Reshaping a nanobody against the toxin RelE

The target is the bacterial addiction module toxin RelE: MQTVIETEEYLKDAKRVGLSEQERMSIVEYFARHPDAGDEIQGTGGARKVRFAGKGKGKRGGYRVITFFSGTDIPVFLLNVFAKNERIDLSQAERNELKVILGTLAAAYRRKRAR

The starting binder is a nanobody: EVQLQASGGGLVQAGGSLRLSCAASGRTSSIALVAWFRQAPGKEREFVTAIHLKLGILSYTDSVKGRFTISRDNAKNTVYLEMNSLKPEDTAVYYCATSEIFPVLRSTYERFMDYWGQGTQVTVSS

The predicted pose of the binder on its target:
Amino acid sequence: MQTVIETEEYLKDAKRVGLSEQERMSIVEYFARHPDAGDEIQGTGGARKVRFAGKGKGKRGGYRVITFFSGTDIPVFLLNVFAKNERIDLSQAERNELKVILGTLAAAYRRKRAR
Amino acid sequence: EVQLQASGGGLVQAGGSLRLSCAASGRTSSIALVAWFRQAPGKEREFVTAIHLKLGILSYTDSVKGRFTISRDNAKNTVYLEMNSLKPEDTAVYYCATSEIFPVLRSTYERFMDYWGQGTQVTVSS
Repeated sequence: MQTVIETEEYLKDAKRVGLSEQERMSIVEYFARHPDAGDEIQGTGGARKVRFAGKGKGKRGGYRVITFFSGTDIPVFLLNVFAKNERIDLSQAERNELKVILGTLAAAYRRKRAR
Repeated sequence: EVQLQASGGGLVQAGGSLRLSCAASGRTSSIALVAWFRQAPGKEREFVTAIHLKLGILSYTDSVKGRFTISRDNAKNTVYLEMNSLKPEDTAVYYCATSEIFPVLRSTYERFMDYWGQGTQVTVSS
């Protein structure tokens, strides 16, 4: 199982879309077991998109979680969560920018762990 | 608490230039991201540009790329927006905003801004 980090922006998004505490815990447990799950967003250097059904809450149906997976040596990061009806369209420029950001995040985290 | 003062707007002919300033005061060490947004009459506010203060990563909306430059002066706690080759379509109220976190998806930046300056009007005549 791999460490999962819920980023501050993810936690704010979870509140915004109405994720229950149980849904949050289920999502974390899922990525701890399946850190590289989902479809890679091309050109981002490791961002992935995963759909989740809205268990037991009904009204909106589901969620899409954006993650960053870079390898087993750093945590998988939960970056954002969107409701089923929200659009997630990334231009090539946005994908290029995200690749730089995520690469910098990974490098910084690996530096901290290396001591 | 962070206070932001945006300034430098004005009236300019198409093809002209302006420089906007966003001066920050208060707990400025907590600022991770500074962004500019603009709102034309009758339109939704839109992202223009941003700078990540620690990493120096710059982002620009496509319509301003190559014409606008965001920069900073750490000694003055001020971020600048240099606008060149201005077009009538750039007419808007320009707002600077800051976040204590660094959202990674550009489309989400607006909802993560913690503090907003008052706007400064930019008017580009044809």

The site on RelE has three parts: a charged helical patch (Glu8, Glu9, Lys12, Asp13, Arg16), a strand (Leu79, Asn80, Phe82), and a helical stretch where acidic Glu94 and Glu97 adjoin hydrophobic Leu98, Val100 and Ile101. The nanobody reaches them with its CDR2 and CDR3 loops. Numbering runs sequentially along each chain, not by an antibody scheme.

Every structure and effect on binding here is computed, not measured. Each trial makes one mutation in the best design so far, called the parent.

What does p.Pro103Val do in CDR3? It is predicted to be neutral, and the parent stays. Proline only grazes target Glu9, whereas valine rests against it, and the binder's Thr108 and Val104 backbone gain hydrogen bonds to that glutamate. Extra contacts need not make a better design.

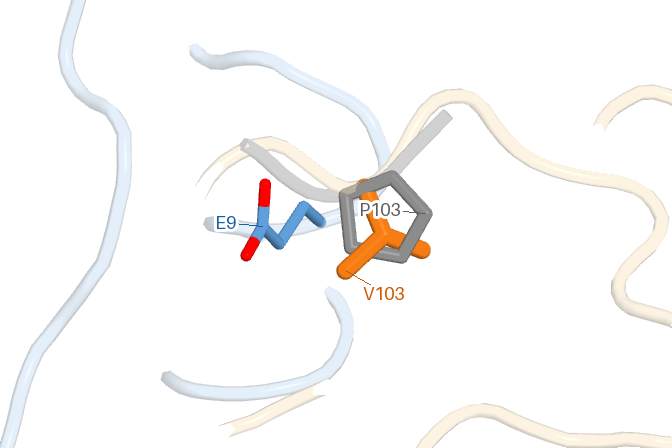
The mutation p.Pro103Val with target Glu9, showing the old side chain in gray, the new in orange and the target in blue. In every panel, a dashed line is a polar contact in that particular model; the description keeps to bonds found in a majority of the models.

How does p.Leu105Asp fare in the same loop? It is predicted to be severely damaging. The binder's leucine nestles among target Asn80, Phe82, Leu90 and Leu98, and the aspartate variant cannot be placed reliably. Burying a charge in this largely hydrophobic pocket is probably too costly.

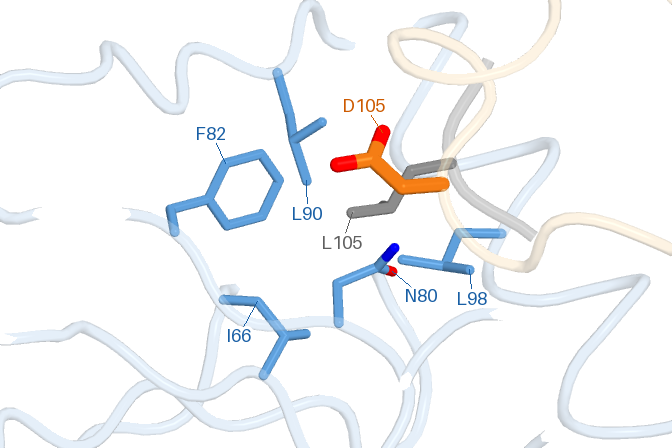
The p.Leu105Asp variant laid onto the parent's pose, with target Ile66, Asn80, Phe82, Leu90 and Leu98.

What about p.Phe102Leu, also in CDR3? It is expected to help, and this design becomes the parent. Phenylalanine lies against target Ile101, while leucine gives up that contact and merely brushes target Glu9. Meanwhile, binder Leu105 gains contact with target Ile66, a strand residue. The smaller side chain may let the loop settle more snugly.

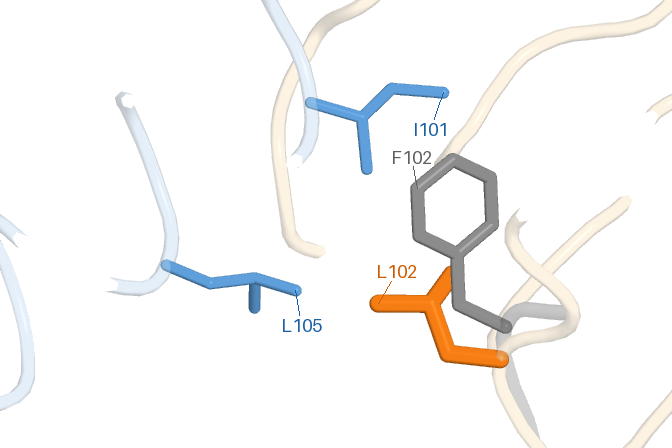
The mutation p.Phe102Leu with target Ile101 and Leu105.

What follows from p.Thr108Ser in CDR3? The variant is far inferior by the score. Threonine leans on target Phe82, and with serine no dependable binding arrangement emerges. Serine keeps the hydroxyl but lacks the methyl group, which suggests that this small nonpolar surface matters beside the aromatic ring.

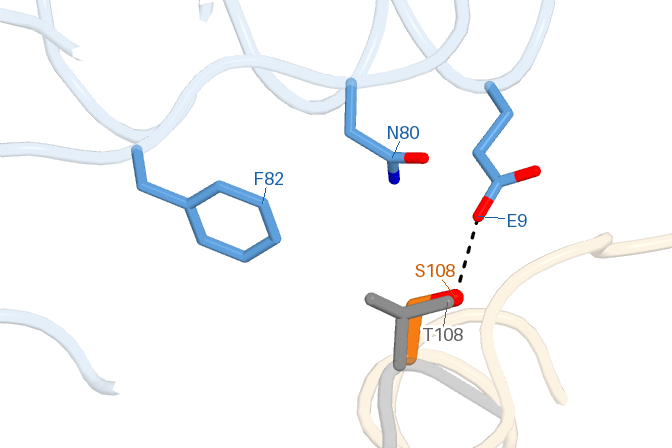
The mutation p.Thr108Ser with target Glu9, Asn80 and Phe82.

Over in CDR2, what does p.Ser59Lys do? It is expected to hurt badly. Serine's hydrogen bond to target Glu97 gives way to packing and a salt bridge with the same residue, while binder Leu105 loses target Ile66. The charge pairing looks attractive, but accommodating the long lysine may shift the binder.

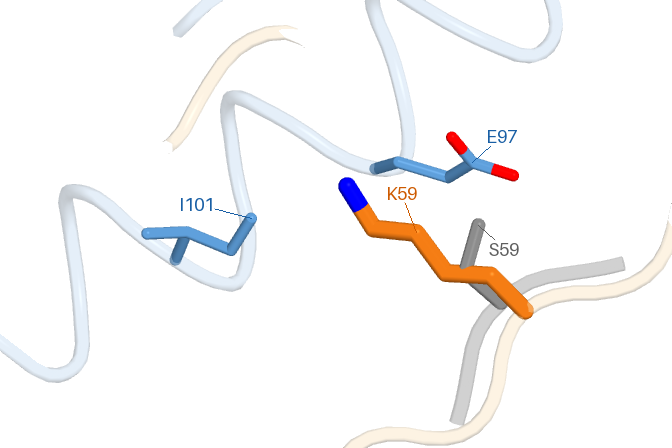
The mutation p.Ser59Lys with target Glu97 and Ile101.

How does CDR3 respond to p.Arg111Gly? The mutation is predicted to be strongly deleterious. Arginine forms a salt bridge with target Asp13 and lies against target Arg16 despite their shared charge. Glycine has no side chain for either role, which may be why the modelled complex becomes uncertain.

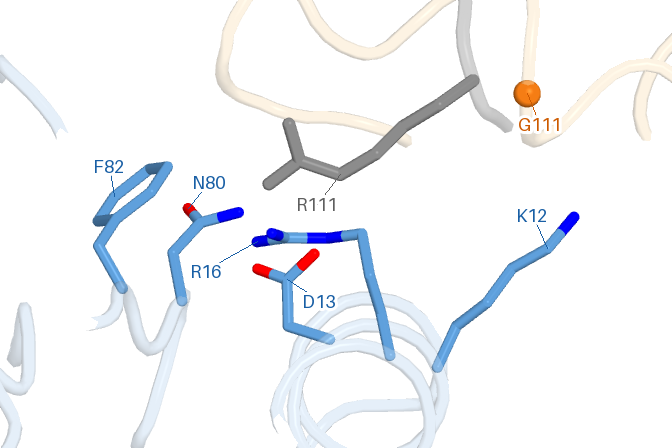
The mutation p.Arg111Gly with target Lys12, Asp13, Arg16, Asn80 and Phe82.

And p.Phe112Leu, next door? It is inferior to the parent by the score. Phenylalanine covers target Glu9 and Lys12, but leucine keeps only Glu9, and binder Leu105 parts from target Ile66. Charged residues have hydrocarbon stems that offer packing surface, and leucine may be too short to span both.

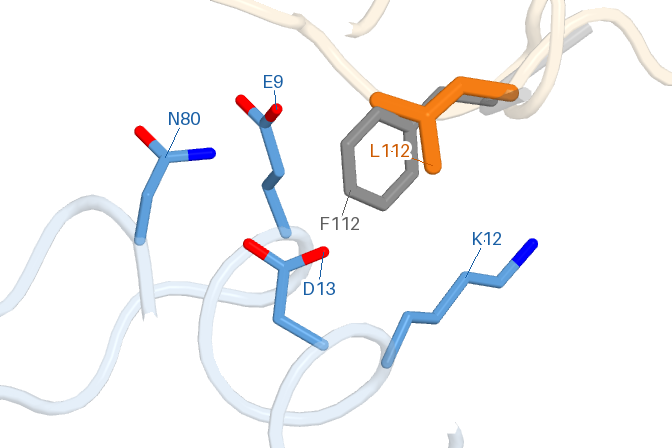
The mutation p.Phe112Leu with target Glu9, Lys12, Asp13 and Asn80.

What happens with p.Tyr109Asp in CDR3? It is predicted to be highly damaging, leaving no trustworthy placement for the binder. Tyrosine only skims target Ile101, so direct contacts do not explain the size of the loss. The ring may support the loop's shape, or a negative charge may be unwelcome here.

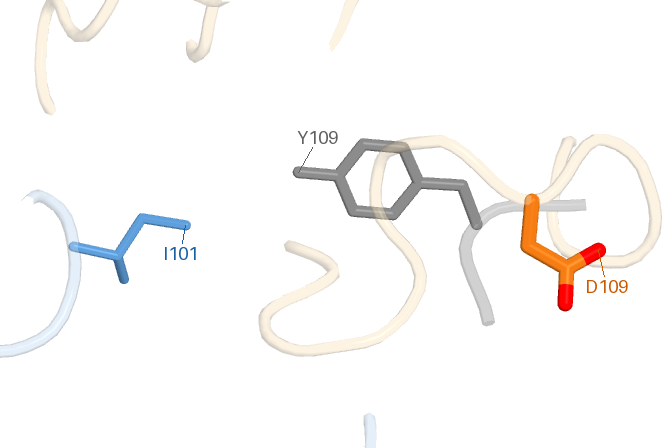
The mutation p.Tyr109Asp with target Ile101.

What comes of p.Ile101Thr in the binder's CDR3? It is predicted to be strongly advantageous, and joins p.Phe102Leu in the new parent. Isoleucine touches target Glu8, Glu9 and Lys12. Threonine lets go of Lys12, keeps both glutamates and adds a hydrogen bond to Glu9. The backbone of binder Leu102 also bonds to Glu9, and binder Leu55 reaches the target's Leu105. A small hydrogen bond donor plausibly suits this acidic spot better than pure hydrocarbon does.

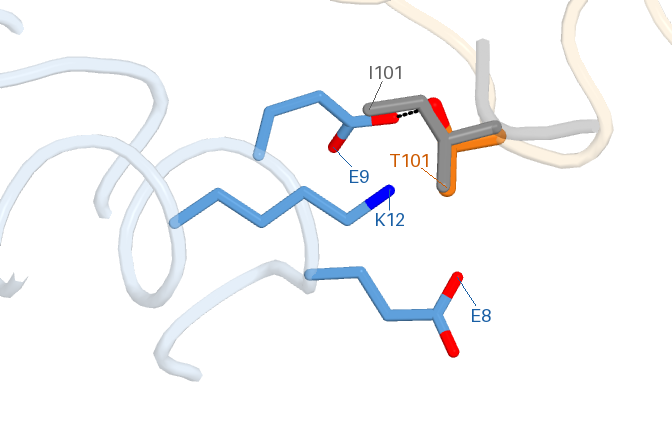
The mutation p.Ile101Thr with target Glu8, Glu9 and Lys12.

How does p.Phe112Met compare with this parent? It is predicted to be tolerated, with no clear gain, and is not kept. Methionine contacts target Glu9 and Lys12 just as phenylalanine does. Alongside the leucine result, this suggests that nonpolar reach matters more than aromaticity.

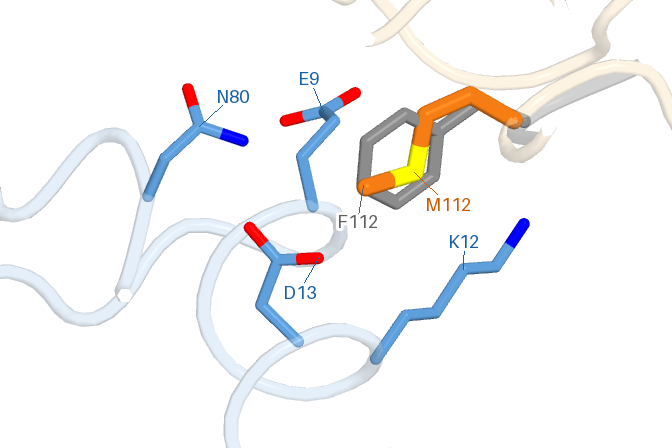
The mutation p.Phe112Met with target Glu9, Lys12, Asp13 and Asn80.

Where does p.Pro103Phe leave the design? It is far inferior by the score. The ring presses on target Glu9, which proline hardly meets. Binder Arg106 gains a salt bridge to target Glu94, and binder Phe112 reaches target Asp13. However, binder Thr101 loses its hydrogen bond to Glu9, and binder Leu55 loses target Leu105. Since valine is tolerated in an earlier parent, bulk is a likelier problem than the removal of proline.

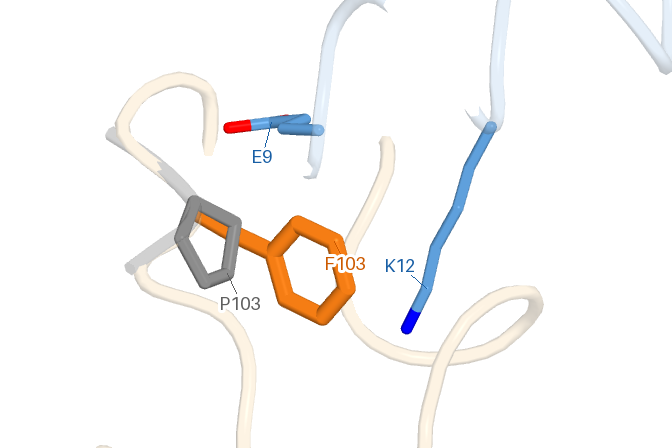
The mutation p.Pro103Phe with target Glu9 and Lys12.

What is the effect of p.Thr108His? It is expected to hurt greatly. The parent's threonine sits against target Phe82, whereas the histidine variant yields no convincing complex. With both smaller serine and larger histidine faring poorly, this position seems to need a close match in shape.

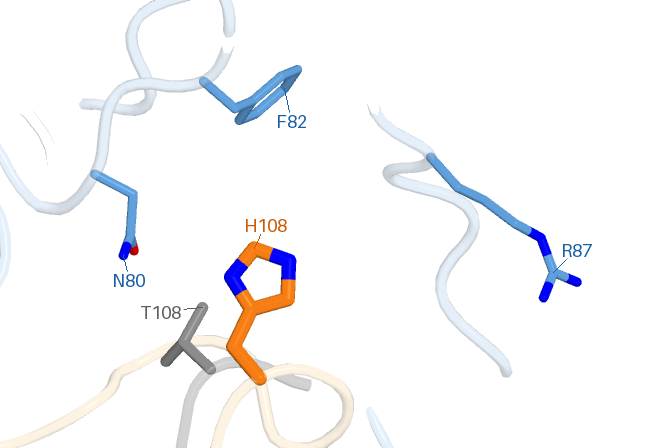
The mutation p.Thr108His with target Asn80, Phe82 and Arg87.

How does CDR2 take p.Leu55Pro? The mutation is predicted to be severely deleterious. Leucine contacts target Thr104 and Leu105, while proline contacts Val100 and Thr104. In CDR3, Thr101 stops packing against target Glu9, Leu102 loses its backbone bond to it, and binder Leu105 loses target Ile66. Proline's constrained backbone may reshape CDR2 and unsettle the wider interface.

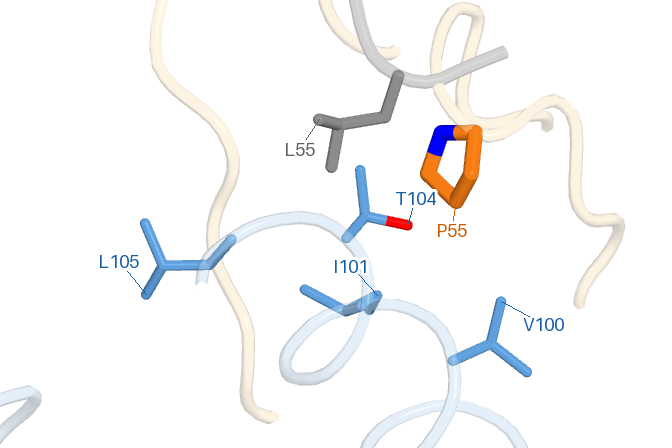
The mutation p.Leu55Pro with target Val100, Ile101, Thr104 and Leu105.

What does p.Arg111Tyr bring? It is predicted to be very damaging, and the binder's position becomes unclear. Tyrosine has bulk that might rest against target Arg16, but it cannot replace the salt bridge to target Asp13. Together with the glycine trial, this points to a role for the positive charge.

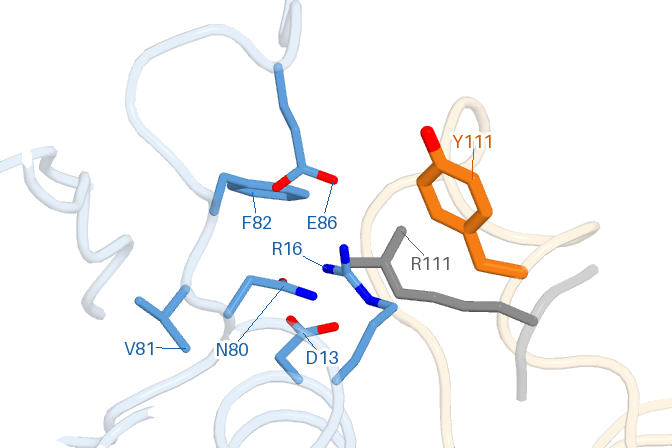
The mutation p.Arg111Tyr with target Asp13, Arg16, Asn80, Val81, Phe82 and Glu86.

How about p.Phe112Tyr? By the score, it is greatly inferior. The ring still covers target Glu9 and Lys12, and tyrosine adds a hydrogen bond to target Asp13. But binder Arg111 loses its salt bridge to that aspartate, binder Leu55 loses target Leu105, and binder Leu105 loses target Ile66. The new hydroxyl may compete with a more valuable interaction.

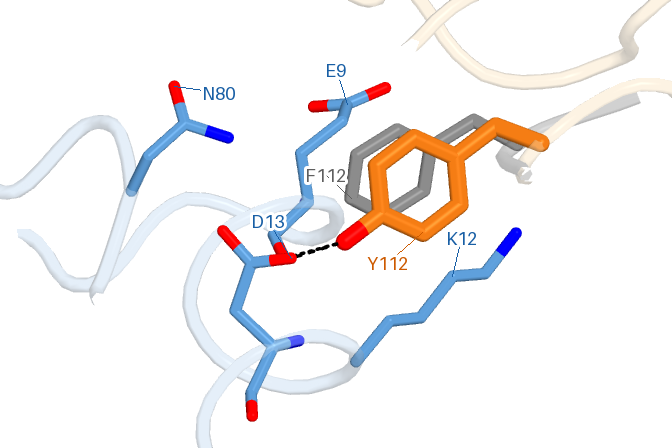
The mutation p.Phe112Tyr with target Glu9, Lys12, Asp13 and Asn80.

What does p.Arg106Lys change in CDR3? It is expected to hurt severely. Both side chains lie against target Glu94 and form a salt bridge with target Glu97, so local contacts offer no explanation. Elsewhere, binder Leu55 and Leu105 lose target Leu105 and Ile66, respectively. Arginine's broader charged tip may hold a geometry that lysine cannot.

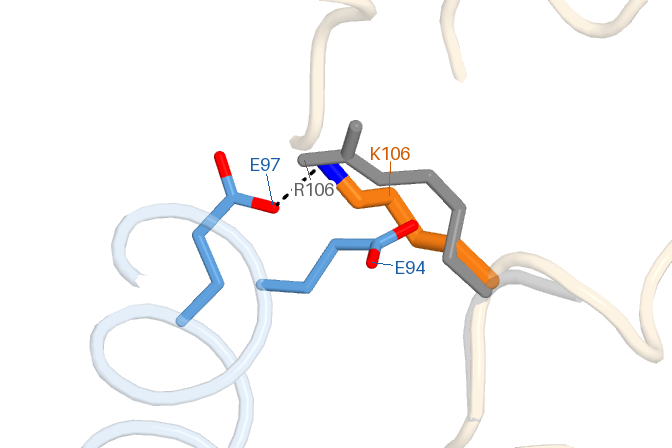
The mutation p.Arg106Lys with target Glu94 and Glu97.

The best design overall carries p.Ile101Thr and p.Phe102Leu. It is far superior to the start by the score, and its interface is predicted with confidence.

Its sequence is: EVQLQASGGGLVQAGGSLRLSCAASGRTSSIALVAWFRQAPGKEREFVTAIHLKLGILSYTDSVKGRFTISRDNAKNTVYLEMNSLKPEDTAVYYCATSETLPVLRSTYERFMDYWGQGTQVTVSS

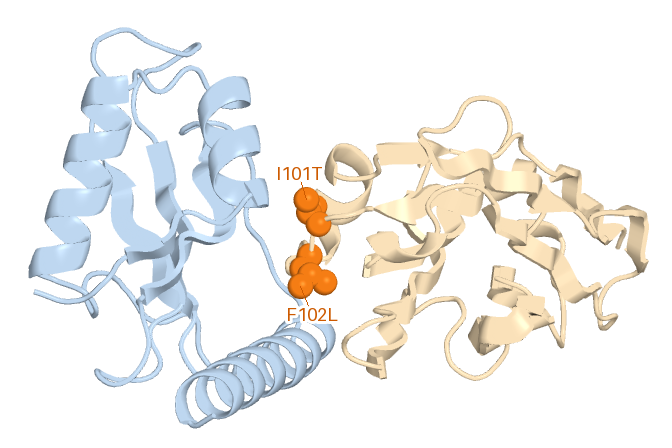
The whole final complex, with RelE in pale blue, the nanobody in pale orange and the side chains from p.Ile101Thr and p.Phe102Leu as orange spheres.

At RelE's charged patch, the predictions favor a binder with a small hydrogen bond donor at 101 facing target Glu9, leucine over phenylalanine at 102, arginine at 111 for target Asp13, and phenylalanine or methionine at 112. Against the strands and neighbouring helix, they favor binder Leu105 in its hydrophobic pocket and Thr108 beside target Phe82. Binder Ser59 and Arg106 serve target Glu97, while Leu55 packs farther along that helix. Binder Ile57 and Val104 add hydrophobic contacts, though no trial tests them.

The predictions disfavor a negative charge at binder positions 105 or 109, a bulky ring at 103, resizing 108, proline at 55, lysine at 59 or 106, and tyrosine at 112. Even conservative swaps can be costly here, and a new polar bond appears worthwhile only when the surrounding interface holds together.